Researcher: The target is a DJ-1/PfpI domain-containing protein from Bacillus: MKKILLFVYPTFAEFEITVATALLKKKYEIITAGLTKEMIISETGLQVQPHIELSEVRVEEYEGIIIPGGDEIHMKEAKPLFQLFVNFLSKEN

The starting binder is a nanobody: QVQLVESGGGLVQAGGSLRLSCAASGFVVNFPFYAWYRQAPGKEREWVAAISAAGGTSKYADSVKGRFTISRDNAKNTVYLQMNSLKPEDTAVYYCYVAGFISYWGQGTQVTVSA

Predicted complex (target, then binder):
């Protein structure tokens, strides 16, 4: 089954993703990733346990990535995620 | 709902410069990463540049390195693409992109570089 990567991080705006993931689930397996496997608290307080951590992601296994909006001020550890984002961008020639 | 609106395209002579803008509006306007893509007639869409809003880190496709600069104004939720030393090969529709819950694309802005 084809997979979509959903990145989750503290205070991500989950309210925009619920409908999209429900629709995508019809064709794709949704895999959540975090910087670590530690539980994430969304903007509205939902508790989300990532399936995998960022270091486990292999770009070629996924059809795409979803990186929700959120409070960018607290994204100091964003460099590994940014590199992953660029890897997806360059893969999609 | 999120909207991305590109502007700043136009006709310019080779060697010239243009500055593209992408303004985000809607319910959520703070995204960690933004990108520019372009699509020339009869060709597949290609990635041009990306920026990490939080860290100020940017990356570029090899074809534009040294000529294009991506930047962001956090106060206005606007991303820019400064395009210098333009070549006819840069002629394309340029699109702003975020990888939100749905891939958000703008309507595009046309850049035409004449010899």
């Amino acid at each position: 089954m084809k997979k979509i990567l959903l990145f989750v991080y503290p205070t991500f705006a989950e309210f925009e993703i619920t409908v999209a993931t429900a629709l995508l689930k019809k064709k794709y397996e949704i895999i959540t990733a975090g910087l670590t496997k530690e539980m994430i608290i969304s903007e509205t307080g939902l508790q989300v346990q990532p399936h995998i951590e960022l270091s486990e992601v292999r770009v070629e296994e996924y059809e795409g990535i979803i990186i929700p909006g959120g409070d960018e001020i607290h994204m100091k550890e964003a460099k590994p995620l940014f590199q992953l984002f660029v890897n997806f961008l360059s893969k999609e020639n | 709902q999120v909207q991305l609106v590109e502007s700043g395209g136009g006709l310019v002579q080779a060697g010239g410069s243009l500055r593209l803008s992408c303004a985000a509006s809607g319910f959520v306007v703070n995204f960690p990463f933004y990108a520019w893509y372009r699509q020339a007639p009869g060709k597949e869409r290609e990635w041009v540049a990306a920026i990490s809003a939080a860290g100020g880190t940017s990356k570029y496709a090899d074809s534009v390195k040294g000529r294009f600069t991506i930047s962001r104004d956090n106060a206005k939720n606007t991303v820019y693409l400064q395009m210098n030393s333009l070549k006819p090969e840069d002629t394309a529709v340029y699109y702003c992109y975020v990888a939100g819950f749905i891939s958000y694309w703008g309507q595009g802005t046309q850049v035409t570089v004449s010899a």

Where do they meet?

Modeller: Numbering runs sequentially along each chain, without an antibody scheme, and residues are the binder's unless marked as the target's. CDR1 and CDR3 reach the target's Ile67–Gly70 loop and its helix around Glu16. All three CDRs, with framework Tyr37 and Trp47, cover a hydrophobic helical face formed by target Phe82, Phe85, Val86 and Leu89. All structures and binding outcomes here are computed, and none is confirmed by measurement.

Researcher: True or false: p.Tyr34Leu/p.Tyr97Ala strengthens binding.

Modeller: False; predicted binding weakens. Tyr97 in CDR3 rests against target Phe85 and Leu89, while Tyr34 in CDR1 only grazes the site. Losing aromatic cover may hurt, but the variant cannot be placed reliably.

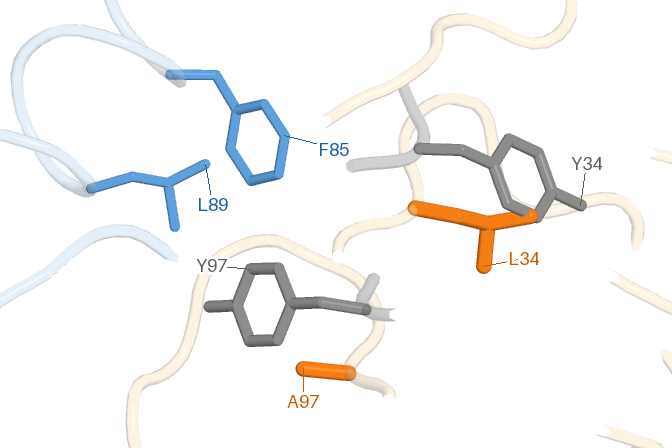
The p.Tyr34Leu/p.Tyr97Ala changes near target Phe85 and Leu89, with old side chains gray, new ones orange and target residues blue. Each close-up shows one of several predicted models, with close polar atoms joined by dashes; the description keeps to bonds found in a majority of the models.

Researcher: Is the effect of p.Ala54Gln/p.Thr57Leu/p.Gly100Thr on affinity positive, negative or null?

Modeller: Positive in prediction, and this becomes the baseline. In CDR2, Leu57 keeps threonine's contact with target Phe82 and adds target Lys79, plausibly extending the nonpolar patch. Positions 54 and 100 remain marginal, while Tyr37 gains a hydrogen bond to target Glu92. No single change can take the credit.

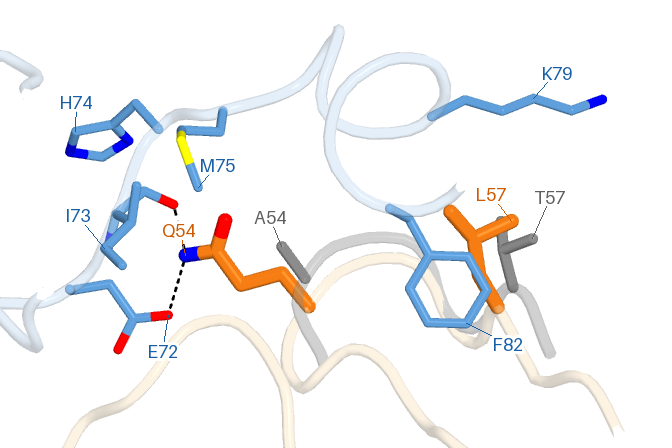
The p.Ala54Gln/p.Thr57Leu changes near target Glu72, Met75, Lys79 and Phe82.

Researcher: How does p.Val28Glu/p.Ala50Gln/p.Ile102Trp alter recognition?

Modeller: Predicted recognition worsens sharply, leaving no dependable pose. Val28 lies against target Phe15 and Glu16, where glutamate could meet repulsion. Glutamine may crowd Ala50's place against target Phe82 and Phe85. Ile102 only brushes target Ala20, and tryptophan's role is unclear.

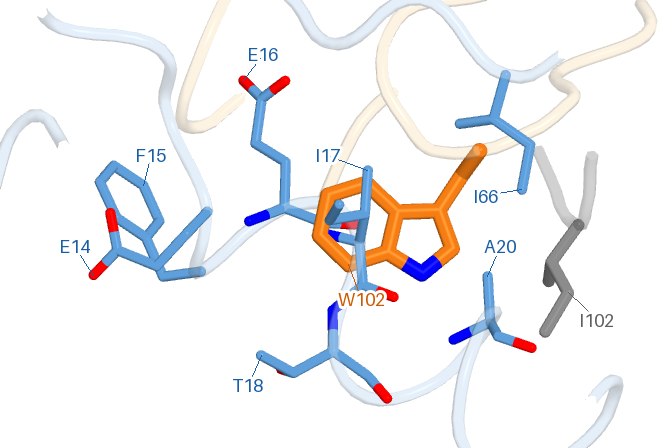
The p.Ile102Trp change, laid onto the earlier design's pose, near target Ile17, Ala20 and Ile66.

Researcher: After p.Ala50Leu/p.Lys59Asp, how well does it bind?

Modeller: Much less well, the prediction suggests, with no trustworthy placement. Both changes are in CDR2. Leucine may be too bulky at position 50, and aspartate lacks the long aliphatic stem that Lys59 can lay against target Phe82 and Val86.

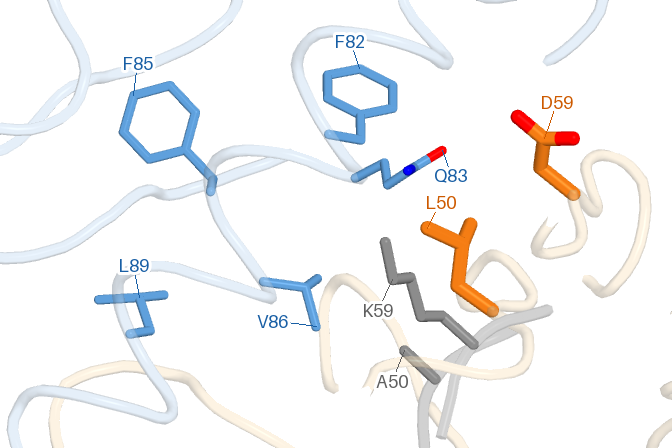
The p.Ala50Leu/p.Lys59Asp changes near target Phe82, Phe85 and Val86.

Researcher: True or false: p.Asn30Arg/p.Ser58Thr strengthens binding.

Modeller: False; modelled binding is essentially unchanged, so the baseline stays. Arg30 keeps asparagine's hydrogen bond to target Gly70, presumably because it joins the two backbones. Position 58 skims target Phe82 either way, while Trp47 loses a backbone hydrogen bond to target Asn93.

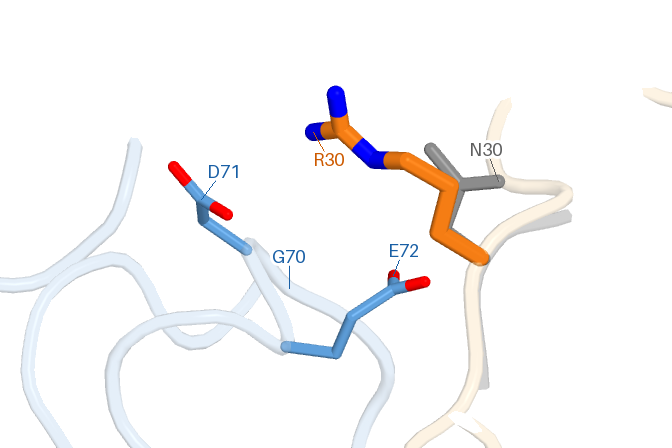
The p.Asn30Arg change near target Gly70, Asp71 and Glu72.

Researcher: Is p.Ile51Ser/p.Ser52Tyr/p.Ser58Gly positive, negative or null for affinity?

Modeller: Strongly negative, as computed. All three original residues just graze target Phe82. Tyr52 gains packing against target Met75, Ala78 and Phe82, but Ala99 loses its backbone bond to target Ile67, and Tyr37 its bond to target Glu92. Serine and glycine may loosen CDR2 enough to outweigh the new packing.

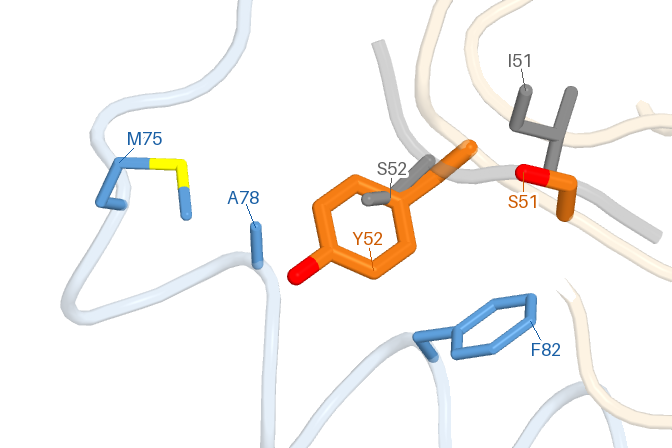
The p.Ile51Ser/p.Ser52Tyr changes near target Met75, Ala78 and Phe82.

Researcher: What does p.Phe33Gly/p.Leu57Phe do to recognition?

Modeller: Modelled recognition becomes far worse. Phe33 in CDR1 bridges target Ile67, Leu81, Phe82 and Phe85, and glycine probably leaves a cavity there. Phe57 keeps leucine's partners, but the binder shifts and CDR1 loses contacts with target Phe15, Gly69 and Gly70.

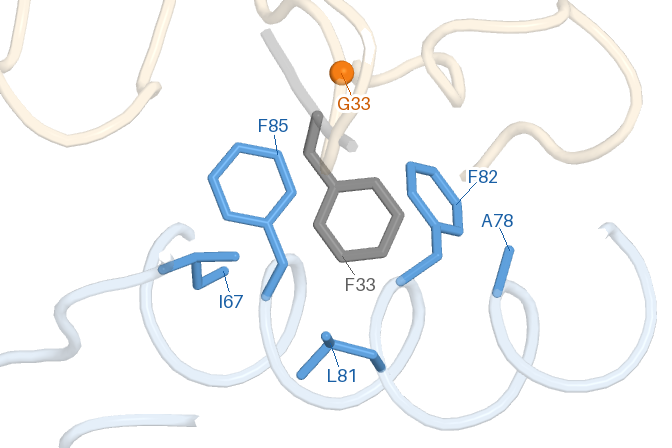
The p.Phe33Gly change near target Ile67, Leu81, Phe82 and Phe85.

Researcher: How well does it bind after p.Val28Tyr/p.Phe33Gly/p.Tyr97Lys?

Modeller: Far less well, by prediction. Lys97 trades hydrophobic packing for a salt bridge with target Glu92, and Tyr28 loses valine's contacts. With the Phe33 ring absent again, the pose shifts and the same CDR1 contacts disappear, suggesting that this ring anchors the loop.

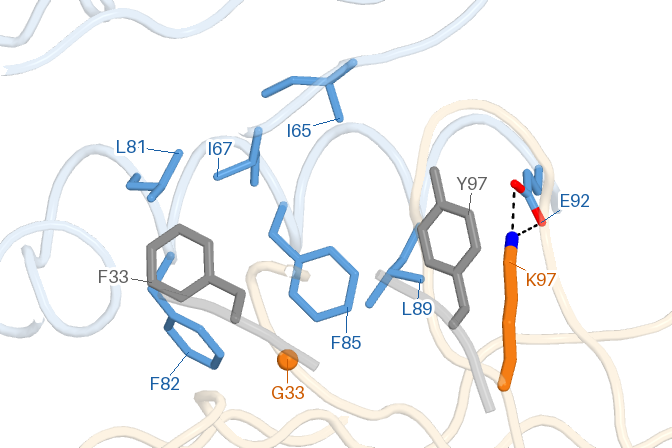
The p.Phe33Gly/p.Tyr97Lys changes near target Phe82, Phe85, Leu89 and Glu92.

Researcher: True or false: p.Asn30Val/p.Pro32Thr/p.Leu57Ile strengthens binding.

Modeller: False; predicted binding is much weaker, and no convincing pose emerges. Pro32 sits against target Ile67 and Met75, and its rigidity may position Asn30 for bonding to target Gly70. Isoleucine could also fit differently against target Lys79 and Phe82.

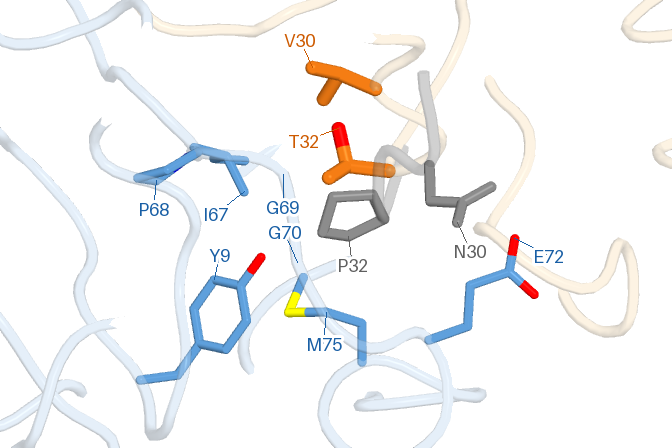
The p.Asn30Val/p.Pro32Thr changes near target Ile67, Gly70 and Met75.

Researcher: Is the effect of p.Tyr97Phe/p.Thr100Ser positive, negative or null?

Modeller: Negative for computed affinity. In CDR3, Ser100 gains a hydrogen bond to target Glu16, but Phe97 loses target Phe85, keeping only target Leu89. Tyr37 and Trp47 lose hydrogen bonds, and Ala99 its packing against target Ile67. One new bond apparently cannot compensate.

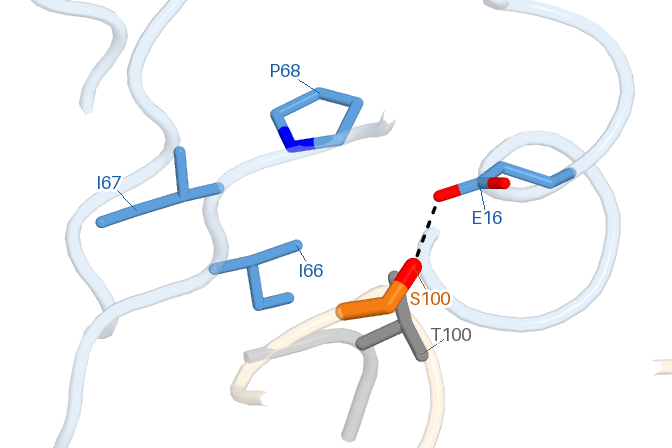
The p.Thr100Ser change near target Glu16, Ile66 and Ile67.

Researcher: How does p.Leu57Trp/p.Ala99Leu alter recognition?

Modeller: It is predicted to worsen. Trp57 adds contacts with target Lys76 and Ala78, but Leu99, though still against target Phe85, loses alanine's backbone bond to target Ile67. The extra bulk may push the backbones apart. CDR1 also sheds contacts.

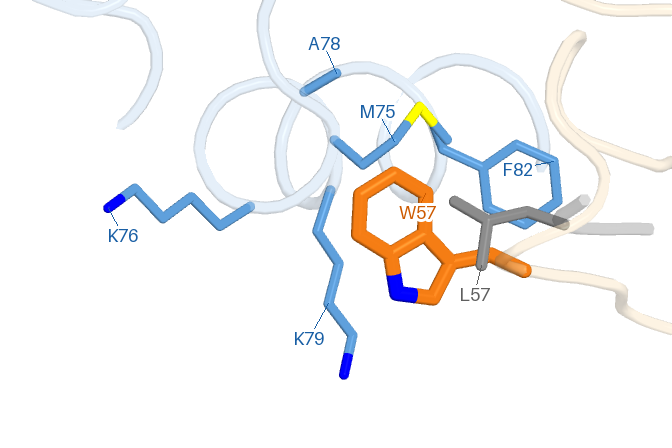
The p.Leu57Trp change near target Lys76, Ala78, Lys79 and Phe82.

Researcher: After p.Val28Asn/p.Ser103Lys, how well does it bind?

Modeller: Probably better, the prediction says, and both changes join the baseline. Asn28 in CDR1 hydrogen-bonds to target Glu16, which valine's side chain cannot do, and Ile102 now nestles against target Ile4, Gly64 and Ile66. Lys103 has no lasting contact, so the amide is the likelier contributor, though this round does not isolate it.

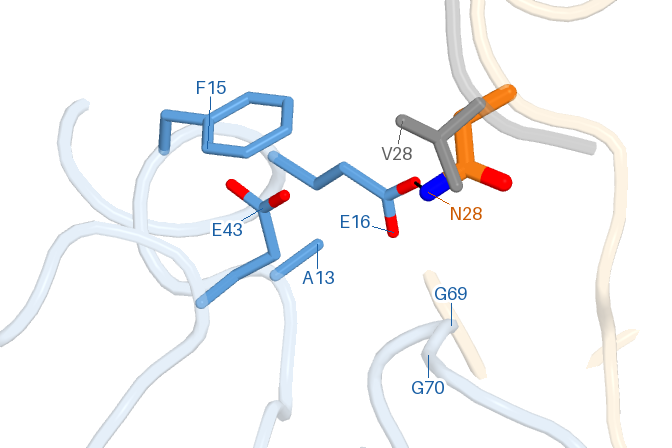
The p.Val28Asn change near target Phe15 and Glu16.

Researcher: True or false: p.Phe27Lys/p.Ala50Ile/p.Ala99Arg strengthens binding.

Modeller: False; expected binding falls steeply, with no reliable pose. Lysine removes the ring resting on target Phe15, while isoleucine and arginine may overfill the spaces that two alanines occupy beside target Phe85.

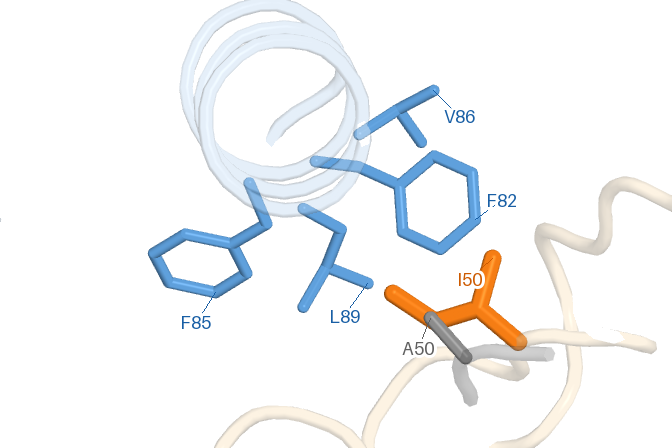
The p.Ala50Ile change near target Phe82 and Phe85.

Researcher: Is p.Asn30Arg/p.Ala99Leu/p.Phe101Arg positive, negative or null?

Modeller: Strongly negative for predicted affinity. The backbone bonds to target Ile67 and Gly70 both disappear, and Arg101 loses phenylalanine's packing against target Ala20. Arg30 is tolerated in an earlier round, so suspicion falls more on the two CDR3 changes.

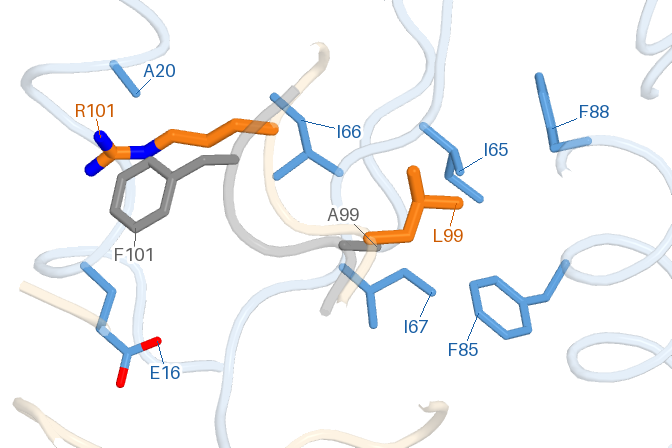
The p.Ala99Leu/p.Phe101Arg changes near target Ala20, Ile65, Ile67 and Phe85.

Researcher: How does p.Asn30His/p.Thr100Ile affect recognition?

Modeller: Computed recognition worsens. His30 lacks the backbone bond to target Gly70, Phe27 leaves target Phe15, and Ile100, like threonine, makes only glancing contact. The contacts do not reveal which change is responsible.

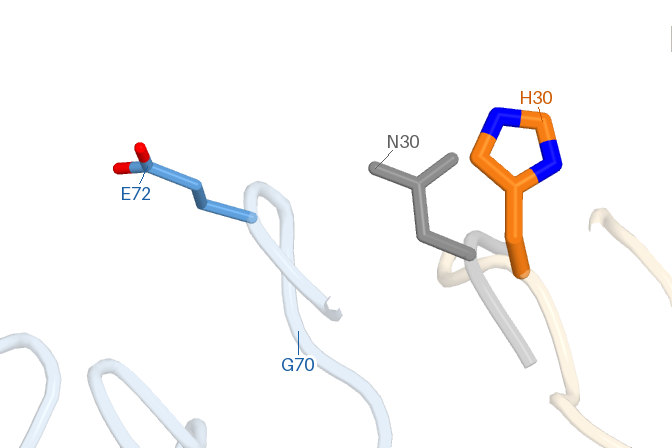
The p.Asn30His change near target Gly70 and Glu72.

Researcher: How well does it bind with p.Ser52Phe/p.Phe101Tyr?

Modeller: Better than before, as modelled, and both changes carry forward. Where serine hardly reaches the target, Phe52 covers target Ile73, Met75 and Ala78, a nonpolar patch suited to a ring. Leu57 gains contacts there too. Tyr101 exchanges packing against target Ala20 for a hydrogen bond to the target's Glu16 backbone, and Thr100 bonds to the target's Ile67 backbone. Either change could drive the gain.

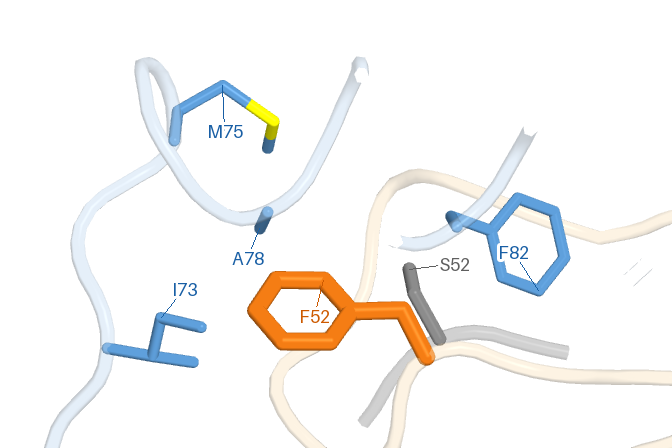
The p.Ser52Phe change near target Ile73, Met75 and Ala78.

Researcher: True or false: p.Phe33Leu/p.Ala99Leu strengthens binding.

Modeller: False; it is predicted to weaken greatly. Leu33 stays on the target helix but loses target Ile67 and Leu81, while Leu99 moves to target Ile65. The backbone bonds from positions 30 and 99 vanish, suggesting that hydrophobicity cannot replace shape here.

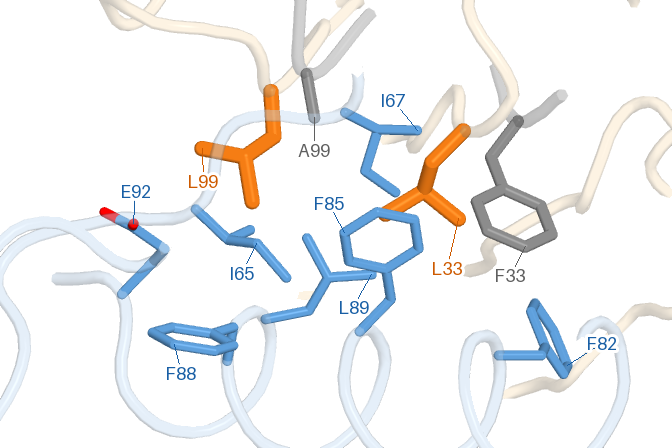
The p.Phe33Leu/p.Ala99Leu changes near target Ile65, Ile67, Phe82 and Phe85.

Researcher: Is p.Phe31Ser/p.Phe33Leu/p.Tyr34Met positive, negative or null?

Modeller: Strongly negative for modelled affinity. Leu33 loses target Leu81, and positions 31 and 34 lose their faint contacts. Although Pro32 and Phe52 gain packing, Asn30 loses its bond to target Gly70, and Ala35 leaves target Phe85 and Leu89. Removing three rings may reshape CDR1.

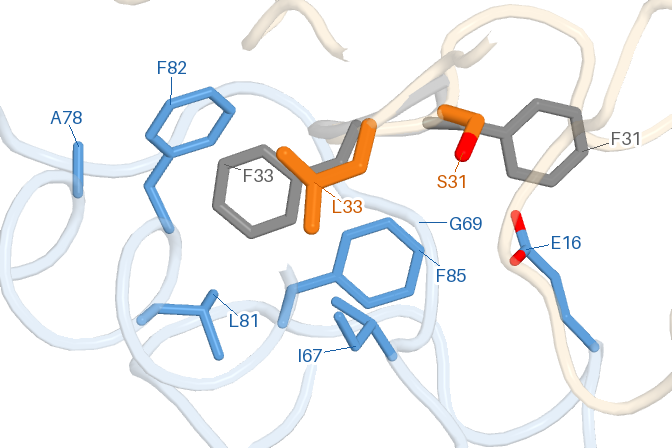
The p.Phe31Ser/p.Phe33Leu changes near target Ile67, Gly69, Leu81 and Phe85.

Researcher: Which design comes out best?

Modeller: The one carrying p.Val28Asn/p.Ser52Phe/p.Ala54Gln/p.Thr57Leu/p.Gly100Thr/p.Phe101Tyr/p.Ser103Lys. It is predicted to bind far better than the start, with moderate confidence in its interface. Its sequence is: QVQLVESGGGLVQAGGSLRLSCAASGFNVNFPFYAWYRQAPGKEREWVAAIFAQGGLSKYADSVKGRFTISRDNAKNTVYLQMNSLKPEDTAVYYCYVATYIKYWGQGTQVTVSA

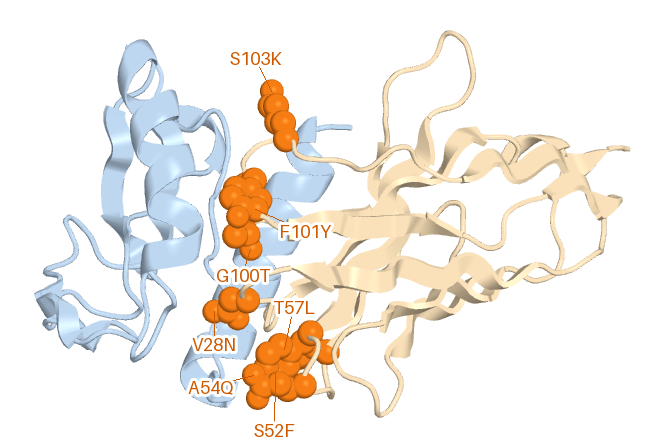
The final complex, with the target pale blue, the binder pale orange and side chains that differ from the start as orange spheres.

Researcher: So what does this target want from a binder?

Modeller: The predictions favor nonpolar cover over the target's Phe82–Leu89 face: aromatic Phe33, Tyr37, Trp47 and Tyr97, the long stem of Lys59, and small alanines at 35, 50 and 99. Hydrophobic Phe52 and Leu57 extend that cover toward target Met75 and Ala78.

Around target Glu16, they favor neutral hydrogen-bond donors such as Asn28 and Tyr101, with Phe27 against target Phe15. They also favor keeping the backbone bonds from positions 30 and 99 to target Gly70 and Ile67.

They disfavor enlarging Ala50 or Ala99, shrinking Phe33 and replacing Tyr97, although each of these lessons is inferred from combined changes. A new contact generally fails to help when the backbone bonds or the central aromatic packing are lost along with it.